# Minibinder variants against a Streptosporangiales peptidase C51 domain-containing protein

Target sequence: MTFAARTRVLTAALGLAAATAATVAFGGAAHADVAAEQARPSAEKLPQVSADRLLKVAEEQVGTKENAAGGGTKFHSWYMGSPRAKETVARDGGNVKAYTNAPWCEMFVSWVGEQVGLRPTVGWDAYTVTHAQWFKANKRWGVQAEPGAVVFFDWDGGSDLSGIDHVGFVKRDNGDGTITTIEGNTGNGKVEQRVRPKSQVTGYGYPQYTS

Starting minibinder: DPDRKVERAFRRLLRRFNREVRKSPRPDDPAEQRRIYARELRKVRRFINARAYFRLRALGEEMLR

Here is the predicted structure of the unmutated complex.
């Protein structure tokens, strides 16, 4: 089979994929209901953790790198072994093995929150849109960059949560229209500190910190 | 809006995939094609969320059986 014949097959699959996107069994309403059901335990039961302490744990991961297949990080193995992976598979379809080489920016954010005992207020998810919806449903969503905020990006600059592509932690607001972040699955598959324009930010989720 | 993002990512992925298959010493080998597709999918996934990633992965699995 020539690559020209393969190209025509793949082009037809693109048209079929666009048609089948509307037939996905997982409706937005069911998705939103699952996100809303991830309600928080009372904040008064959380360990006393500063934003700086969480950010130090995140920064210590800088340089962690995916394998050649795009997986194999400790964040993947942790998430896949957690009860959350089963919950998110039940919500989104597929199986836990599908996370093996998946985008892992969310697994990184979720892992950091777990390490400092702030899972109930940082949240945990593999999917950026539902994580942002969870912050919003818990009335911890806004437009101001703060150290330790969970920042959500839409590379097209859109404001709808459904367009969110990527997630990280805010290290600081630089005061010039940019933020400094700590992110997983960036810089060719690593944990890195980045400088990001605020024009690509959809919004921020606010974990409950002591300072 | 999200479907448009998936369509753009898929077109970019197919362009990259077809270019790399043309360069391969084994362009007609299904295992080679699957390896190329997986590699090129990894390169575009920073532009998409995890749901879009799973949709594009499933499309590749279907097309390259």
């Amino acid at each position: 089979m020539t690559f020209a014949a393969r190209t025509r097959v793949l082009t037809a699959a693109l048209g079929l994929a666009a048609a089948t996107a509307a037939t996905v069994a997982f409706g937005g309403a069911a998705h939103a209901d699952v996100a809303a059901e991830q309600a928080r335990p009372s904040a008064e039961k959380l360990p006393q953790v500063s934003a700086d302490r969480l950010l130090k744990v995140a920064e210590e991961q800088v340089g962690t790198k995916e394998n050649a297949a795009g997986g194999g990080t400790k964040f993947h193995s942790w998430y896949m072994g957690s009860p959350r992976a089963k919950e998110t598979v039940a919500r989104d379809g597929g199986n836990v093995k599908a996370y093996t080489n998946a985008p892992w920016c969310e697994m990184f954010v979720s892992w950091v929150g777990e390490q400092v005992g702030l899972r109930p207020t940082v949240g945990w998810d593999a999917y950026t849109v539902t994580h942002a919806q969870w912050f919003k449903a818990n009335k911890r969503w806004g437009v101001q960059a703060e150290p330790g905020a969970v920042v959500f990006f839409d590379w097209d600059g859109g404001s709808d949560l459904s367009g969110i592509d990527h997630v990280g932690f805010v290290k600081r607001d630089n005061g010039d229209g940019t933020i400094t972040t700590i992110e997983g699955n960036t810089g060719n598959g690593k944990v890195e500190q980045r400088v990001r324009p605020k024009s690509q930010v959809t919004g921020y989720g606010y974990p409950q910190y002591t300072s | 809006d999200p479907d448009r993002k998936v369509e753009r990512a898929f077109r970019r992925l197919l362009r990259r995939f077809n270019r790399e298959v043309r360069k391969s010493p084994r362009p007609d080998d299904p295992a080679e094609q699957r390896r190329i597709y997986a590699r090129e999918l990894r390169k575009v996934r920073r532009f998409i969320n995890a749901r879009a990633y799973f949709r594009l992965r499933a499309l590749g699995e279907e097309m390259l059986r």

All structures described here, and every gain, loss or tie in binding, were computed rather than measured.

## Trial 1: R55Y

The binder was changed by R55Y, and what followed was a large impairment of predicted binding. Arg55, in binder helix 3, had only grazed target Ala21, yet with tyrosine there the complex could not be modelled reliably. So slight a contact did not explain the loss. The starting design remained the current lead.

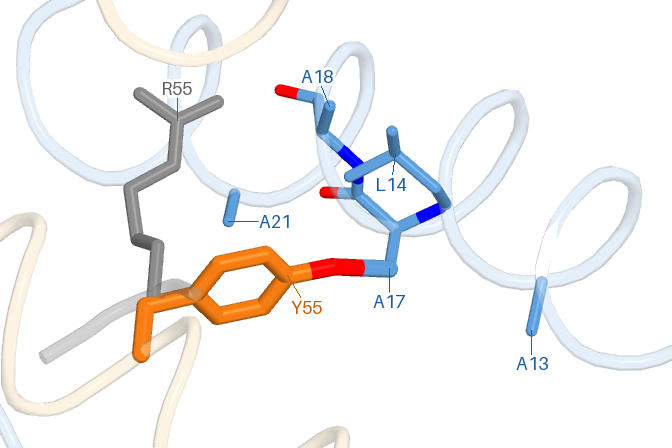
R55Y near target Ala17, Ala18 and Ala21, with the old side chain gray, the new one orange and target residues blue. Dashes in these pictures mark polar contacts in a single prediction; a bond that most other predictions lack is treated as absent in the text.

## Trial 2: L14V

The binder with L14V was a far weaker predicted hit than the current lead. Its helix 1 residue Leu14 had rested against target Leu10, and the variant found no dependable placement. Valine is shorter and less comfortable in a helix, so either reach or helix stability may have suffered.

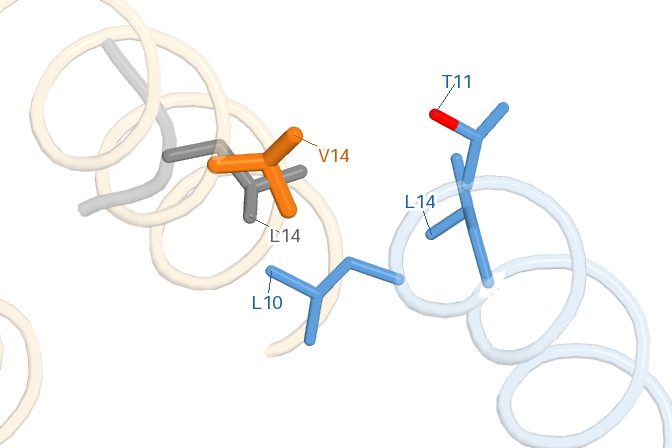
L14V beside target Leu10, Thr11 and Leu14.

## Trial 3: R45G

With R45G, the binder was predicted to bind far more avidly, and it became the current lead. Arg45, in binder helix 2, had formed a salt bridge with target Glu66, hydrogen-bonded to Asn185 and the Gly70 backbone, and lain against Gly70 and Pro103. Glycine merely brushed Pro103 and Asn185.

The binder shifted, its Arg46 took over the bridge to Glu66, and its Met63 left target Ala13. For all its contacts, the long arginine may have obstructed a better fit.

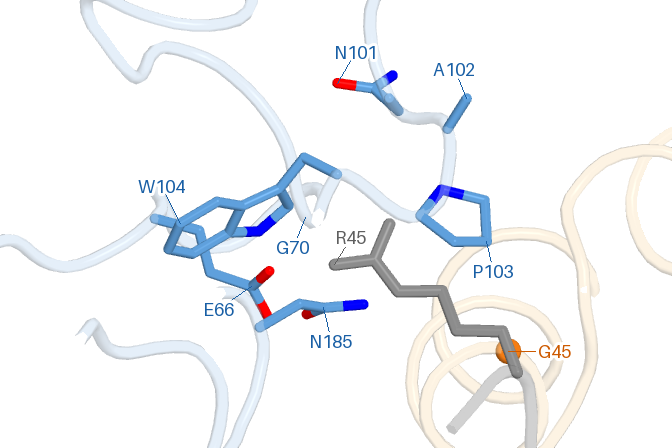
R45G among target Glu66, Gly70, Pro103 and Asn185.

## Trial 4: K5F and I48Y

Swapping in K5F and I48Y gave a much weaker predicted binder, with no reliable docking. In binder helix 1, Lys5 had paired with target Asp154, Asp156 and Asp165 and hydrogen-bonded to the Gly163 backbone. The binder's loop residue Ile48 had only skimmed target Pro103 and Asp165. Phenylalanine cannot compensate an acidic cluster, a plausible cause, although neither mutation was tested alone.

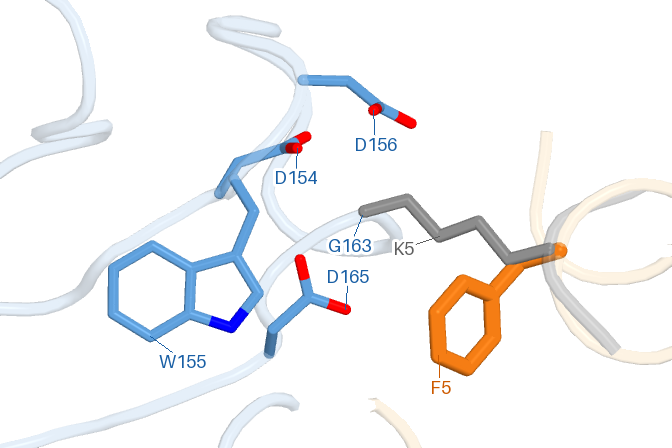
K5F, overlaid on the earlier pose, near target Asp154, Asp156, Gly163 and Asp165.

## Trial 5: P2R

P2R rendered the modelled binder far less potent at binding than the current lead. Pro2, at the start of binder helix 1, had sat against target Ser162, and the variant could not be placed with confidence. A compact, rigid proline may suit this helix end better than a long, charged side chain.

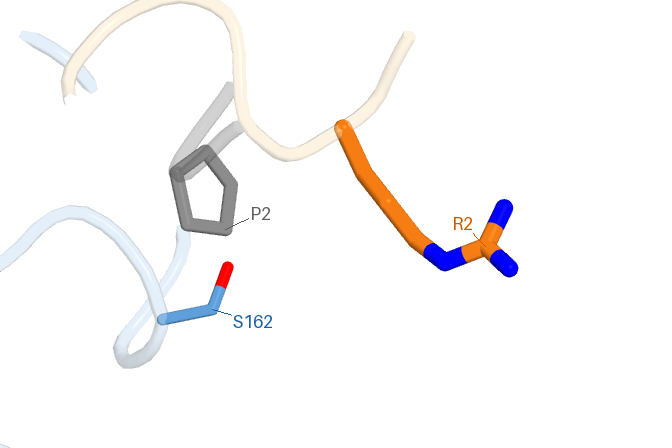
P2R, superposed on the earlier pose, beside target Ser162.

## Trial 6: V21A and L64A

With V21A and L64A in place, computed binding was weaker than for the current lead. Neither position, in binder helices 1 and 3 respectively, touched the target consistently before or after. The binder nevertheless moved: its Phe10 and Met63 reached target Leu10 and Arg6, while its Asn49 lost contact with target Asp165. The effect was presumably indirect and could not be assigned to either mutation.

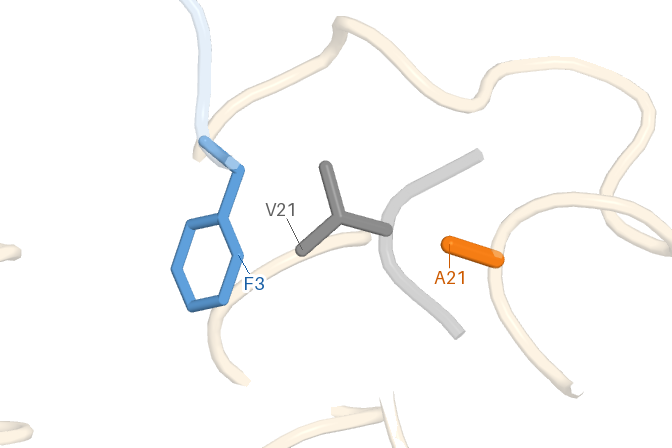
V21A with target Phe3.

## Trial 7: R42W

The binder was altered by R42W, and predicted binding was severely impaired. Arg42, in binder helix 2, had bridged to target Glu66, hydrogen-bonded to the Ala68 backbone and lain along Ala68 to Gly70. No trustworthy complex emerged with tryptophan, whose rigid ring may have been too bulky for that spot.

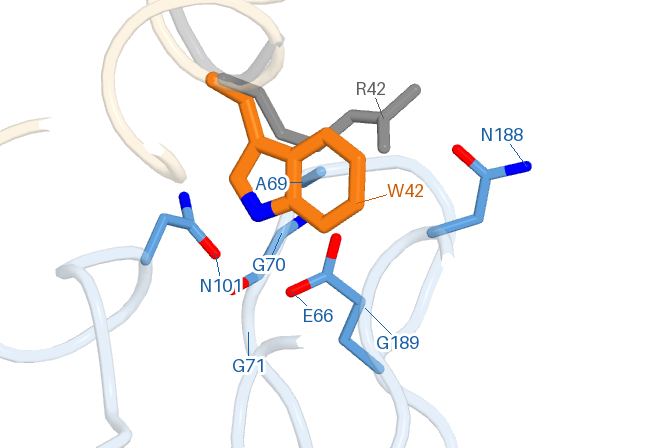
R42W, overlaid on the earlier pose, near target Glu66, Ala69 and Gly70.

## Trial 8: R22W

The binder with R22W was predicted to be a hit comparable to the current lead. In binder helix 1, Arg22 had scarcely reached target Ala4, whereas tryptophan leaned on Phe3. A shift also brought binder Asn18 against target Leu10 and binder Met63 against target Ala13. The extra packing brought no clear benefit, and the mutation was not kept.

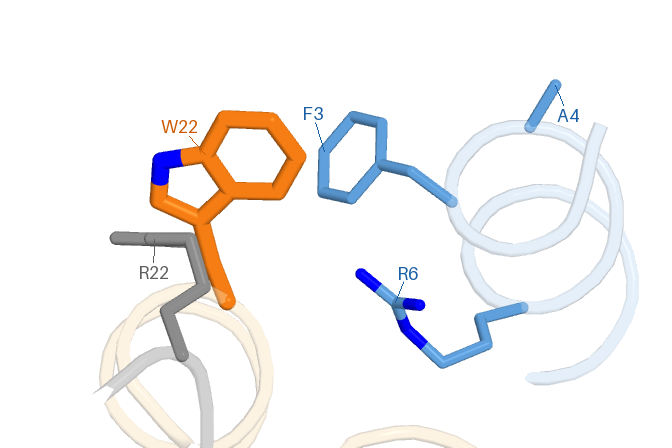
R22W beside target Phe3, Ala4 and Arg6.

## Trial 9: F54Y

With F54Y, the binder was expected to bind much less avidly. Phe54, in binder helix 3, had nestled against target Ala98, Tyr99 and Ala102, and the variant had no convincing placement. Tyrosine adds only a hydroxyl, suggesting that this largely nonpolar patch lacked either room or a hydrogen-bonding partner for it.

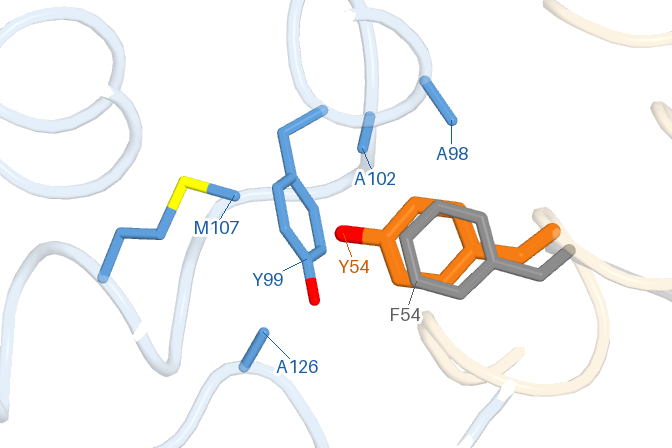
F54Y among target Ala98, Tyr99 and Ala102.

## Trial 10: F10S and F54L

Once F10S and F54L were swapped in, the design ended up a far weaker predicted binder. Serine in binder helix 1 gave up Phe10's faint contact with target Leu14, while Leu54 kept target Ala98 and Tyr99 but missed Ala102. As the binder shifted, its Arg51 traded a salt bridge with target Asp92 for simple packing. Removing either aromatic ring could have contributed.

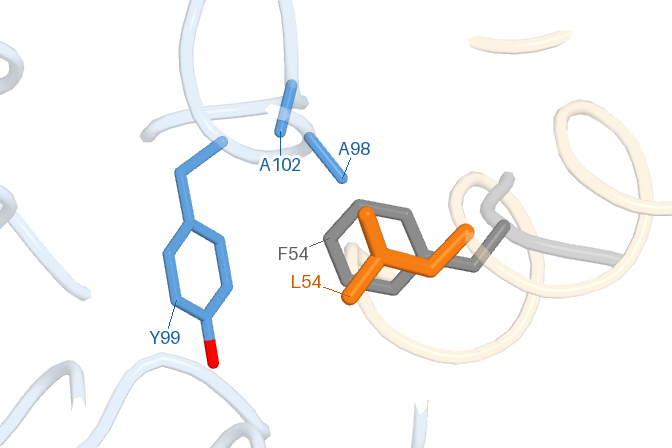
F54L beside target Ala98, Tyr99 and Ala102.

## Trial 11: P2I and F54V

P2I and F54V together left the modelled binder far less potent at binding. No reliable complex remained to show what became of the contacts of binder Pro2 with target Ser162, or of binder Phe54 with the patch around target Tyr99. Both positions had already been sensitive to substitution, so either mutation might have been responsible.

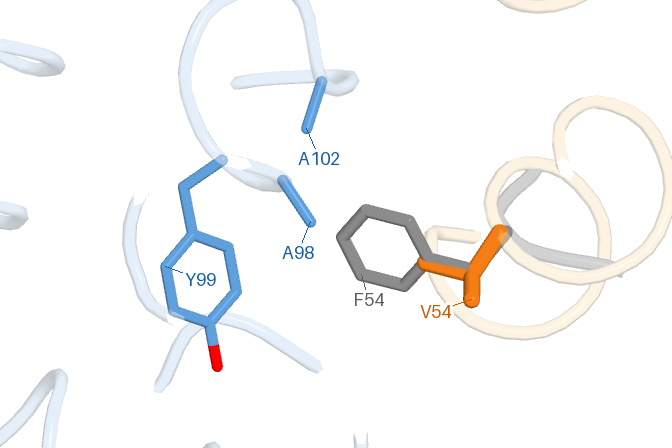
F54V, superposed on the earlier pose, near target Ala98, Tyr99 and Ala102.

## Trial 12: N18Q and A50I

With N18Q and A50I in place, predicted binding was far stronger than for the current lead, and both were carried forward alongside R45G. In binder helix 3, Ala50 had hardly reached target Pro103, Ala126 and Tyr127, whereas isoleucine settled against Tyr99, Ala126 and Tyr127. In helix 1, Asn18 had touched target Thr7, but glutamine found no lasting partner.

The binder repositioned, gaining a hydrogen bond from its Phe47 backbone to target Trp155, while its Phe54 left target Ala102. Better hydrophobic filling by Ile50 seems the likelier explanation, but no variant isolated it.

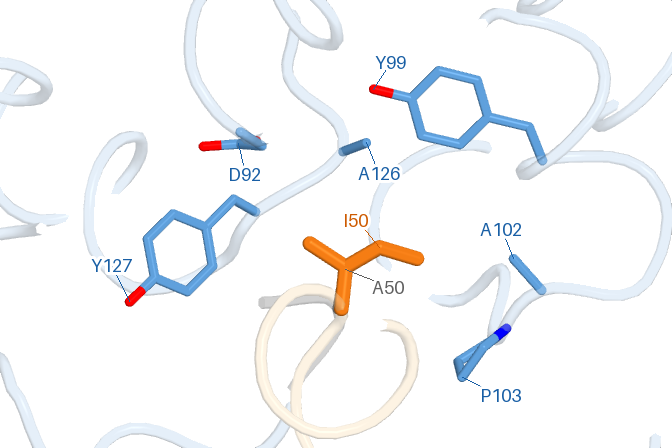
A50I among target Tyr99, Pro103, Ala126 and Tyr127.

## Trial 13: R42V

The binder was changed by R42V, and an enhancement of predicted binding followed, making this the current lead. Valine kept the contact with target Gly70 but gave up Ala69, the Glu66 salt bridge and the hydrogen bond to the Ala68 backbone. Those losses do not explain a gain. With binder Arg46 already pairing with Glu66, Arg42 was perhaps dispensable, and a small side chain may have fitted where tryptophan could not.

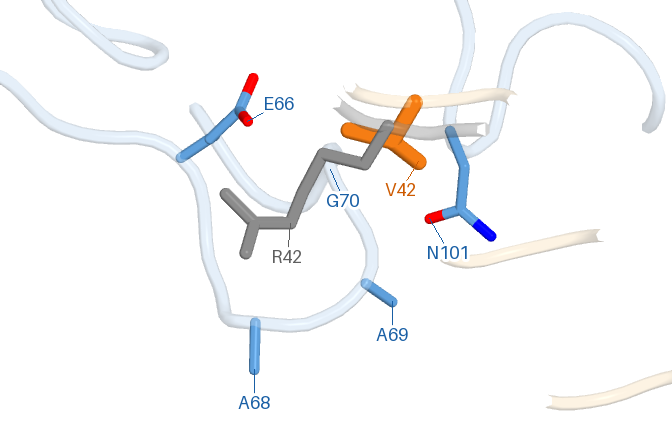
R42V near target Glu66, Ala68, Ala69 and Gly70.

## Trial 14: Y53N

The binder with Y53N was a weaker computed hit than the current lead. Tyr53, in binder helix 3, had hydrogen-bonded to the backbone of target Asn101 and covered Ala102 and Pro103. Asparagine retained only Pro103, probably being too short to do both jobs. The binder shifted and gained some packing elsewhere, but its Phe54 came away from target Tyr99.

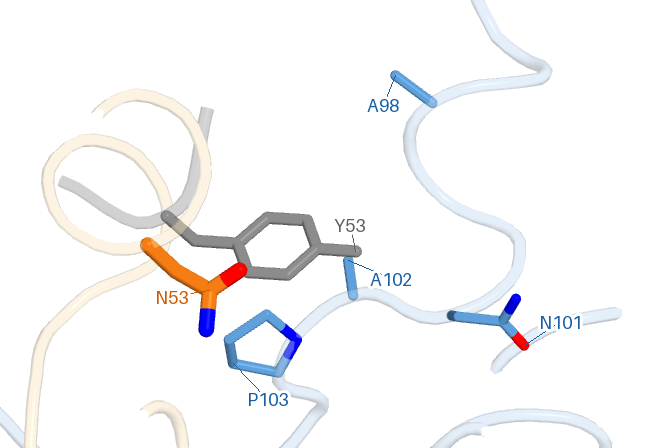
Y53N beside target Asn101, Ala102 and Pro103.

## Trial 15: N49A

With N49A, the binder was predicted to bind far less avidly. Asn49, in the loop between binder helices 2 and 3, had touched target Tyr127 and hydrogen-bonded to the Ile164 backbone. Alanine held no stable contact, and the displaced binder also lost its hydrogen bond to target Trp155. The asparagine amide probably helped hold this loop in register.

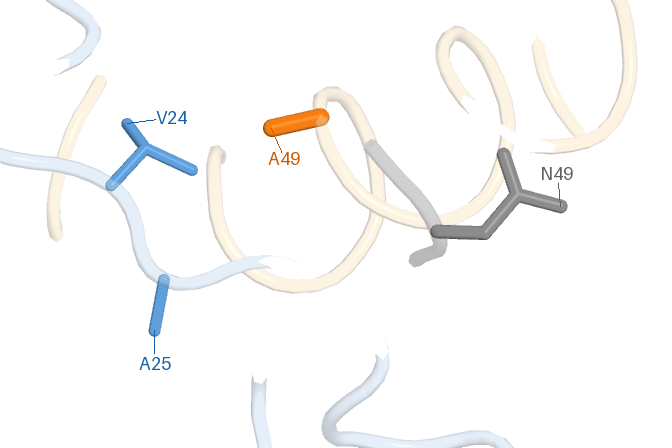
N49A, with the old binder laid onto the new pose, near target Val24 and Ala25.

## The final design and what the target wants

The best design carried N18Q, R42V, R45G and A50I. It ranked far above the start in predicted binding, with a confidently modelled interface.

Final sequence: DPDRKVERAFRRLLRRFQREVRKSPRPDDPAEQRRIYARELVKVGRFINIRAYFRLRALGEEMLR

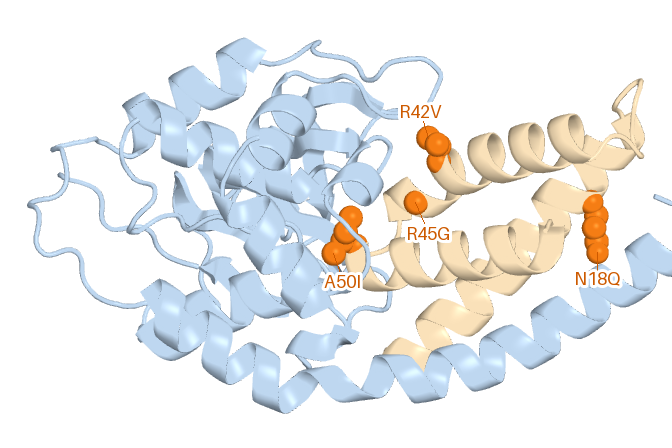
The final complex, with the target pale blue, the binder pale orange and side chains that differ from the start as orange spheres.

The predictions favor positive binder side chains facing the target's acids: Lys5 at Asp154, Asp156 and Asp165, Arg8 at Asp156, Arg46 at Glu66, and Arg51 at Asp92. That rests mainly on modelled contacts, since only Lys5 was mutated, and never alone.

In the binder's loop and helix 3, they favor Asn49 and Tyr53 for hydrogen bonds to the target backbone, with nonpolar Phe54 and probably Ile50 against the surface around target Tyr99. In helix 1, they favor keeping Pro2 and Leu14. Facing target Gly70 and Pro103, they prefer small binder residues, valine at 42 and glycine at 45, even at the cost of polar contacts.

They disfavor tryptophan at binder position 42, tyrosine at 54 or 55, arginine at 2, and the shorter side chains tried at 14, 49 and 53.